User: The target is dihydrofolate reductase from Actinomycetes.

Target sequence: MSLVAIWAQAHDRAIGRDGTMAWHLPEDLVHFKRLTTGHPVIMGRRTYESLEEKYRPLPGRRNIVVTRTRRLFPGCDVVSSLEEAQQLVGDQLAWVMGGAQIYEASIPLLDGIVVTDIDITVEGADAFAPPLPVTGWDIVSADPDRGWHTAKNGMKYRFTALSRRGSSPWETDPLSE

Starting minibinder: MSEEREAFRAYFKAAGIDPDSLDILFSLFGLSEALAKLLEKYSAEELFEKLSERAGSDSGSLKALKAAFEEVLAE

All structures and effects on binding here are computed by a model rather than measured. What happens when the binder takes Phe26 to Leu and Ser27 to Asn?

Reply: Predicted affinity rises, and this variant becomes the baseline. In the binder's second helix, Ser27 hydrogen-bonds to target Gln9 and Asp117. Asn27 keeps the Asp117 bond and trades Gln9 for the backbone of target Asp12 and Arg13. Phe26 only grazes target Arg13, and Leu26 has no steady contact. The longer reach of the asparagine may explain the gain, though the two swaps are not separated.

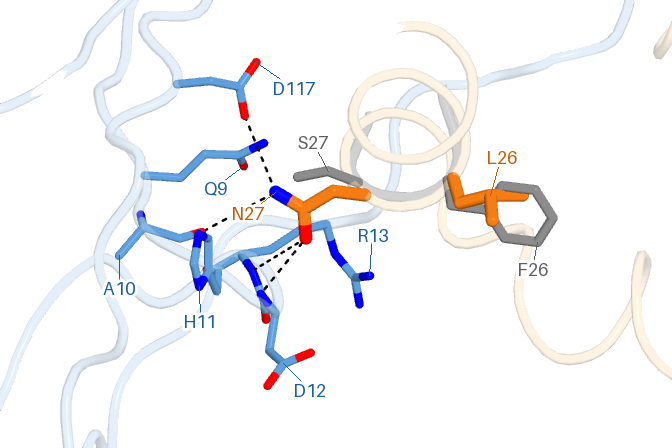
Ser27 to Asn and Phe26 to Leu near target Asp12, Arg13 and Asp117, with old side chains gray, new ones orange and target residues blue. Throughout, dashed lines are the polar contacts of just the one model drawn; the text goes by what most predictions agree on, which may be fewer bonds.

User: What about Leu28 to Tyr with Lys66 to Ala?

Reply: Predicted affinity falls sharply. In the baseline, Leu28 nestles against target Val115, Asp117, Leu132 and Thr160, while Lys66, in the fifth helix, bonds to the backbone of target Val134 and Trp137. Tyrosine may crowd the first site and alanine cannot reach the second, but the variant has no reliable placement to confirm either.

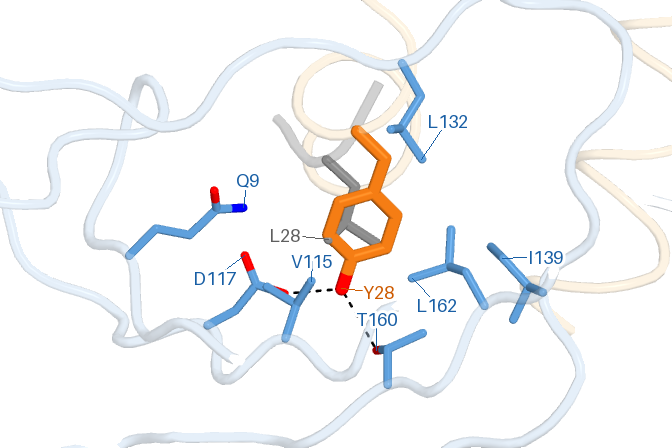
Leu28 to Tyr among target Val115, Asp117, Leu132 and Thr160.

User: And Asn27 to Tyr with Phe29 to Met?

Reply: There is a large fall in predicted affinity, and the binder's position becomes uncertain. Phe29, in the loop after the second helix, covers target Leu132, Pro133, Val134, Ile139 and Leu162. Methionine may fill this nonpolar patch less well, and tyrosine is unlikely to reproduce the hydrogen bonds of Asn27.

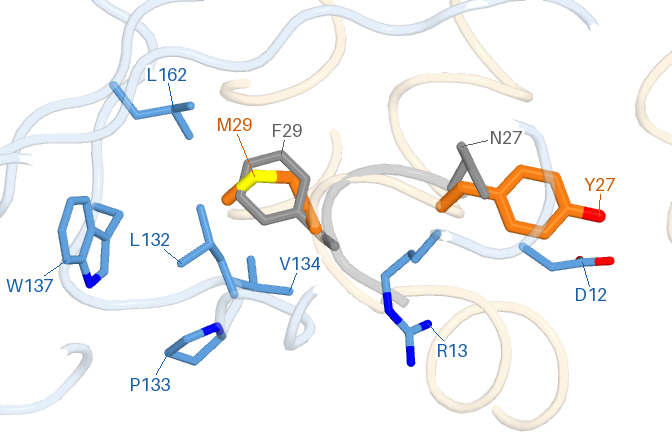
Asn27 to Tyr and Phe29 to Met near target Arg13, Leu132 and Leu162.

User: How do Asp18 to Gly and Glu70 to Ala fare?

Reply: Predicted affinity falls, so the baseline stays. Glu70, in the fifth helix, lies against target Val134 and Thr135, bonds to the Gly136 backbone and forms a salt bridge with Arg165. Alanine merely brushes Val134. Binder loop residue Asp18 has only a faint contact with target Gly147 to lose, so Glu70 seems the likelier cause.

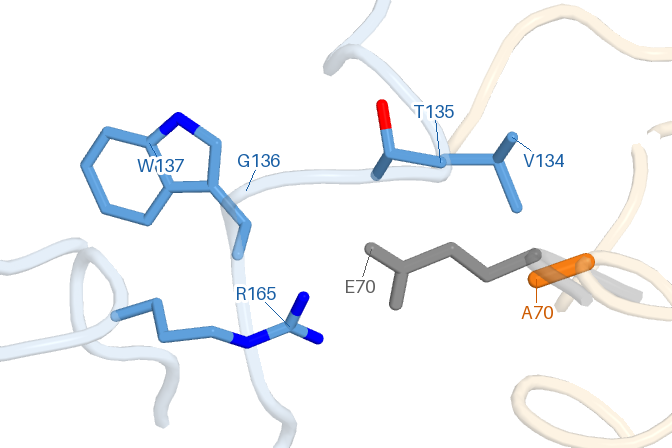
Glu70 to Ala beside target Val134, Thr135, Gly136 and Arg165.

User: What do Asn27 to Leu and Leu28 to Tyr do?

Reply: They bring a steep fall in predicted affinity. Leu27 lacks the amide that bonds to target Asp12, Arg13 and Asp117. Tyr28 leaves target Val115, Leu132 and Thr160 for neighbours including Gln9, His11 and Trp148, and bonds to the Ile118 backbone. These new contacts apparently cannot replace the old ones, which include a backbone hydrogen bond between binder Leu28 and target Leu132.

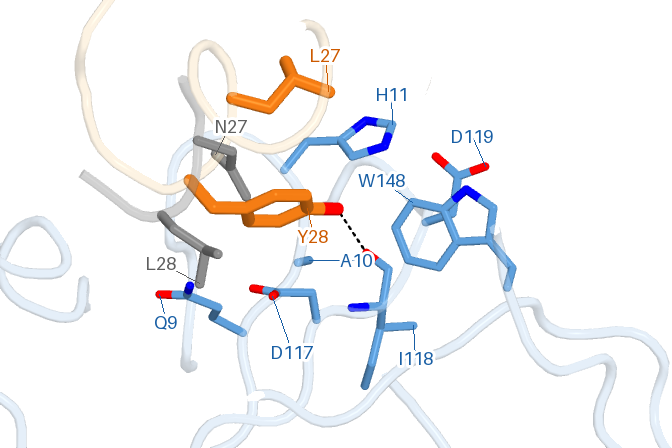
Leu28 to Tyr and Asn27 to Leu near target Gln9, His11, Asp117 and Trp148.

User: How about Leu62 to Val with Glu70 to Tyr?

Reply: Predicted affinity falls far below the baseline. In the fifth helix, Leu62 rests on target Ile139, which the shorter valine hardly reaches. Tyr70 still meets target Val134 but loses the Gly136 bond and the Arg165 salt bridge. Binder Phe29 also slips off target Pro133 and Val134, suggesting that the disturbance spreads.

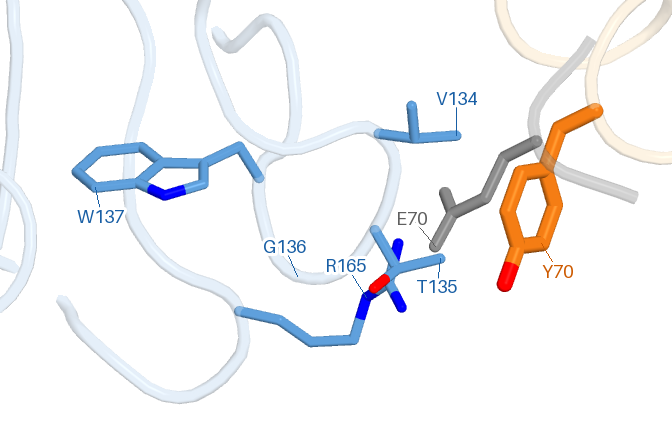
Glu70 to Tyr beside target Val134, Gly136 and Arg165.

User: What follows from Ile24 to His and Phe29 to Leu?

Reply: A large fall in predicted affinity. Ile24, in the second helix, leans on target Trp148 and Arg158, whereas histidine gives up Trp148 and bonds to Asp117, Arg158 and Thr160. Leu29 retains only target Leu132 of the ring's five partners, and binder Leu28 loses its backbone bond. The added polar contacts seem unable to offset the lost packing.

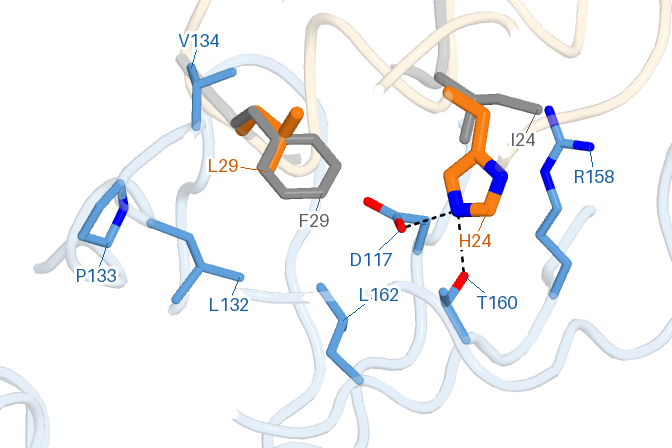
Phe29 to Leu and Ile24 to His near target Asp117, Leu132 and Arg158.

User: And Leu28 to Val with Phe29 to Ile?

Reply: Here predicted affinity falls heavily. Val28 only skims the leucine's site and lacks the backbone bond to target Leu132, while Ile29 holds only target Leu162. Binder Asn27 also loses its bonds to target Asp12 and Arg13. Both replacements are hydrophobic, so size and shape probably matter too.

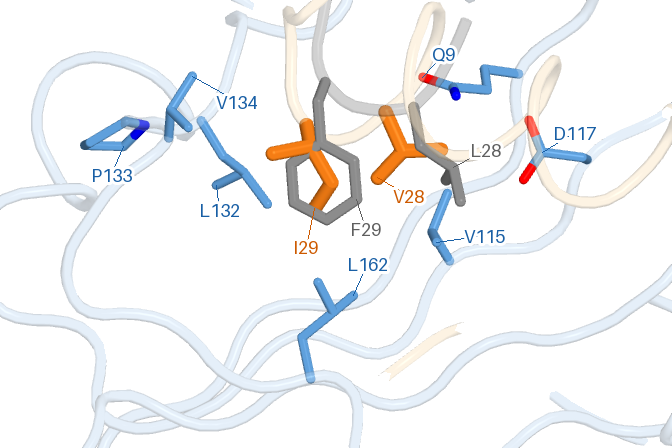
Phe29 to Ile and Leu28 to Val among target Val115, Leu132 and Leu162.

User: What about Ile24 to Arg and Lys66 to Tyr?

Reply: Predicted affinity is about unchanged, and neither swap is kept. Arg24 bonds to target Thr160 and the backbone of Pro144, Asp145 and Phe159, but leaves Trp148 and brings its positive charge near Arg158. Tyr66 preserves the lysine's bonds to target Val134 and Trp137 without placing a like charge beside Arg165. Gains and losses may cancel.

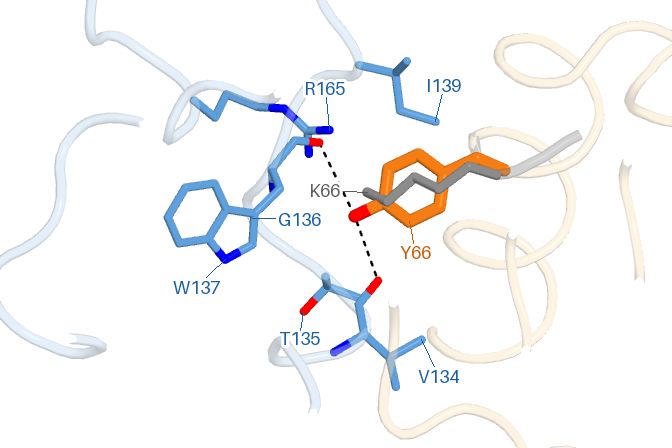
Lys66 to Tyr beside target Val134, Trp137, Ile139 and Arg165.

User: How do Phe29 to Asp and Lys66 to Gly compare?

Reply: Predicted affinity falls steeply, and no dependable complex emerges. Aspartate would put a charge into the nonpolar patch around target Leu132 and Leu162. Glycine removes the side chain that reaches target Val134 and Trp137, and may also loosen the binder's helix.

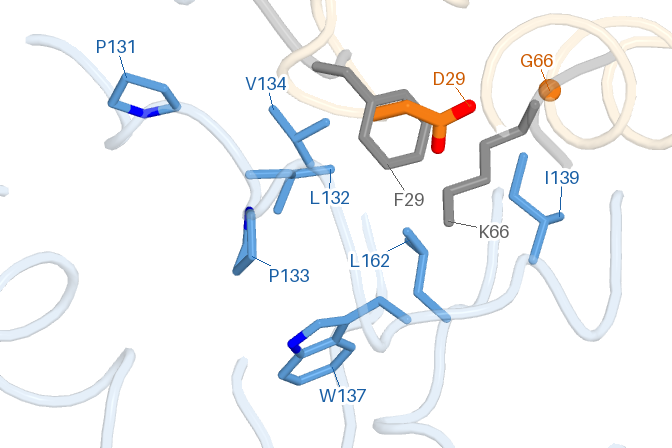
Phe29 to Asp and Lys66 to Gly near target Leu132, Val134 and Trp137.

User: What happens with Leu28 to Trp and Gly30 to Thr?

Reply: The pair makes predicted affinity fall sharply. Trp28 keeps the backbone bond to target Leu132, reaches Ile139 and Leu162, and bonds to Asp117. In the binder's loop, Gly30 only grazes the target, whereas Thr30 sits against target Pro131 and pairs with the Leu132 backbone. These contacts do not explain the loss, though strain from the bulky indole is possible.

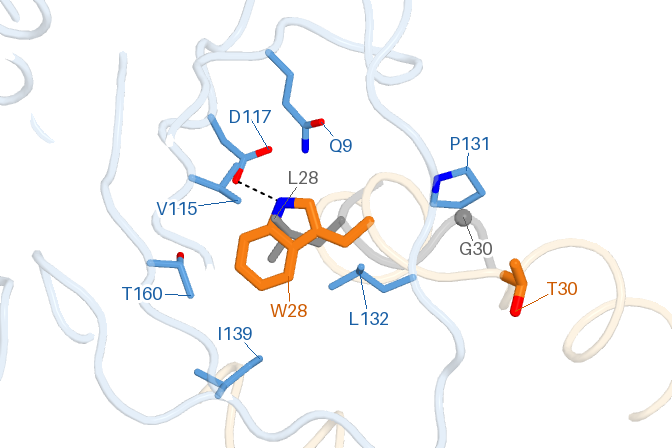
Leu28 to Trp and Gly30 to Thr near target Val115, Asp117, Pro131 and Leu132.

User: And Phe29 to Leu with Leu62 to His?

Reply: Predicted affinity falls a long way, with no trustworthy placement of the binder. Both original residues touch target Ile139, so a smaller side chain at one position and a more polar one at the other may weaken the same hydrophobic cluster.

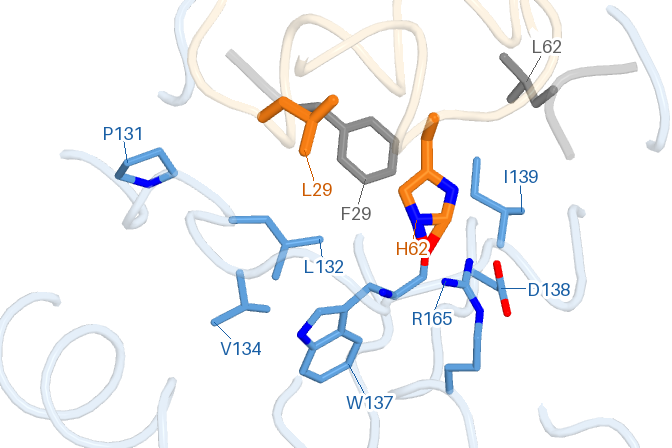
Phe29 to Leu and Leu62 to His near target Leu132, Val134 and Ile139.

User: What do Ser21 to Asn and Ile24 to Thr do?

Reply: They leave predicted affinity roughly level, and the baseline stands. Ser21, in the second helix, has no lasting contact, while Asn21 and Thr24 both hydrogen-bond to target Arg158. Those bonds may compensate for losing the isoleucine's packing against target Trp148 and Arg158.

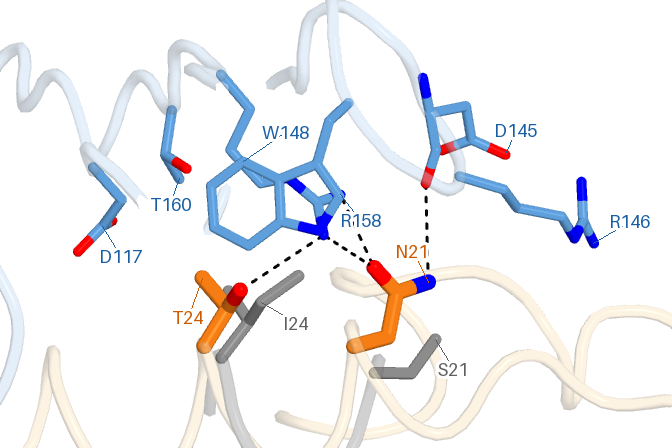
Ile24 to Thr and Ser21 to Asn beside target Trp148 and Arg158.

User: How about Ser21 to Leu with Gly30 to Glu?

Reply: Predicted affinity rises, and both swaps enter the baseline. Glu30 turns the glycine's glancing contact into packing against target Pro131 and a backbone bond with Leu132. It forms no salt bridge, so nothing points to its charge. Leu21, like the serine, makes no steady contact. Binder Leu26 and Asn27 gain backbone bonds to target Arg13 and Gln9 respectively, while a few contacts with target Leu132, Pro133 and Gly136 lapse. A better seated loop is plausible, but neither swap can be credited alone.

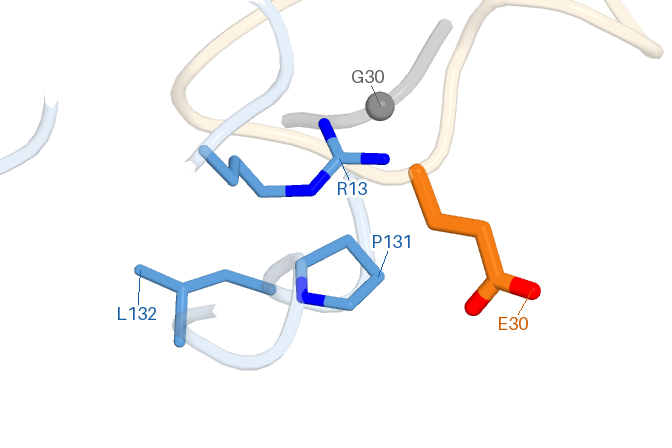
Gly30 to Glu beside target Arg13, Pro131 and Leu132.

User: What about Leu26 to Asp and Asn27 to His?

Reply: Against the new baseline, predicted affinity falls greatly, and the binding arrangement is unclear. Asn27 anchors a hydrogen-bond network with target Gln9, Ala10, Asp12, Arg13 and Asp117, which a histidine ring may not fit. Leu26 bonds only through its backbone, so the aspartate's part is harder to judge.

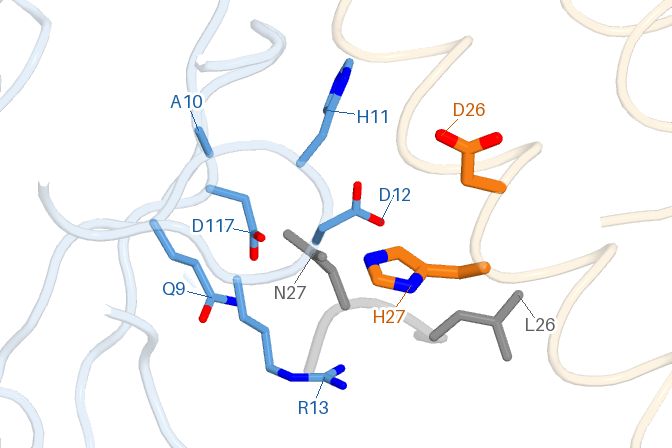
Asn27 to His and Leu26 to Asp, overlaid on the baseline pose, near target Asp12, Arg13 and Asp117.

User: And Leu39 to Ser with Ser61 to Gly?

Reply: Predicted affinity falls sharply, with no reliable complex. The contacts offer little explanation, since Leu39, in the third helix, has no steady target partner and loop residue Ser61 just brushes target Arg146. Losing a hydrophobic side chain and adding flexibility might destabilize the binder's own fold.

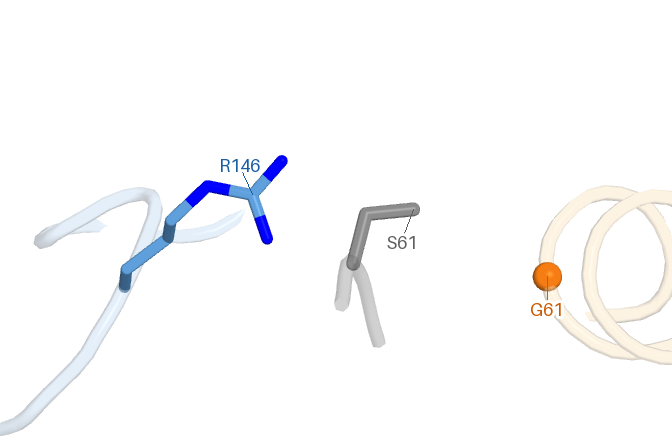
Ser61 to Gly, overlaid on the baseline pose, beside target Arg146.

User: How do Leu28 to Val and Glu30 to Phe fare?

Reply: Predicted affinity falls. Val28 keeps the backbone bond to target Leu132 but no longer reaches Val115 and Thr160. Phe30 makes the same contacts with target Pro131 and Leu132 as the glutamate, which suggests, without proving, that the shorter valine is responsible.

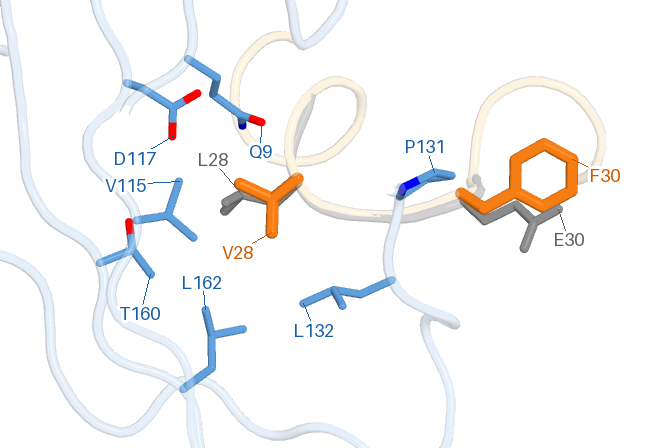
Leu28 to Val and Glu30 to Phe near target Val115, Pro131, Leu132 and Thr160.

User: What happens with Ile24 to Leu and Leu73 to Ser?

Reply: The fall in predicted affinity is large, and the binder cannot be placed with confidence. Ile24 lies against target Trp148 and Arg158, yet variants with arginine or threonine there hold level, and Leu73 scarcely meets target Val134. The contacts leave this unexplained, although serine might weaken the packing of the binder's fifth helix.

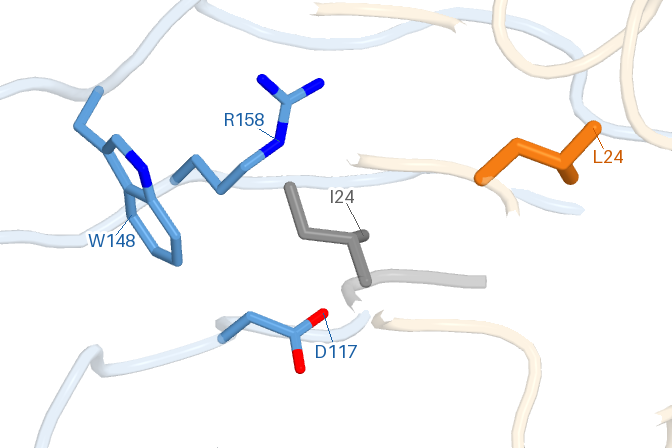
Ile24 to Leu, overlaid on the baseline pose, near target Asp117, Trp148 and Arg158.

User: Which design comes out best overall?

Reply: The predictions favor the baseline carrying Ser21 to Leu, Phe26 to Leu, Ser27 to Asn and Gly30 to Glu. Its predicted affinity exceeds that of the start, and its interface is modelled with confidence.

Final sequence: MSEEREAFRAYFKAAGIDPDLLDILLNLFELSEALAKLLEKYSAEELFEKLSERAGSDSGSLKALKAAFEEVLAE

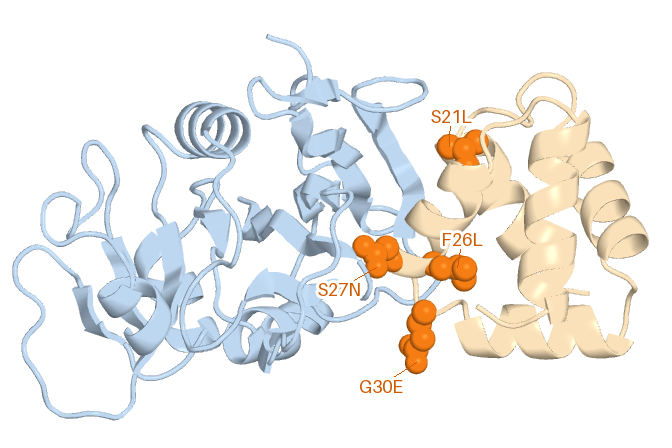
The whole final complex, with the target pale blue, the binder pale orange and side chains that differ from the start as orange spheres.

User: What does this target want from a binder?

Reply: The predictions favor a closely fitted core at binder positions 27 to 30, though every swap comes paired, so individual preferences are inferences. Position 27 suits a compact polar side chain, with asparagine bonding to target Asp117 and the backbone around Asp12. Position 28 suits leucine against target Val115 and Thr160, and position 29 suits phenylalanine across target Leu132, Val134, Ile139 and Leu162. At position 30, glutamate rests on target Pro131 and joins binder Leu28 in bonding to the target's Leu132 backbone.

The binder's fifth helix supports this core. The favored arrangement has hydrophobic Leu62 on target Ile139, a long hydrogen-bond donor such as lysine or tyrosine at position 66 reaching the backbone of target Val134 and Trp137, and acidic Glu70 paired with target Arg165. Binder position 24 appears able to use either packing or hydrogen bonds near target Arg158, though not every variant there holds up.

The predictions argue against replacing binder Phe29, shrinking or enlarging Leu28, putting aromatic or nonpolar groups at position 27, and removing the Glu70 salt bridge. Binder leucines with little or no target contact also deserve caution, as they may support the fold. Extra contacts alone do not ensure higher predicted affinity when the core is disturbed.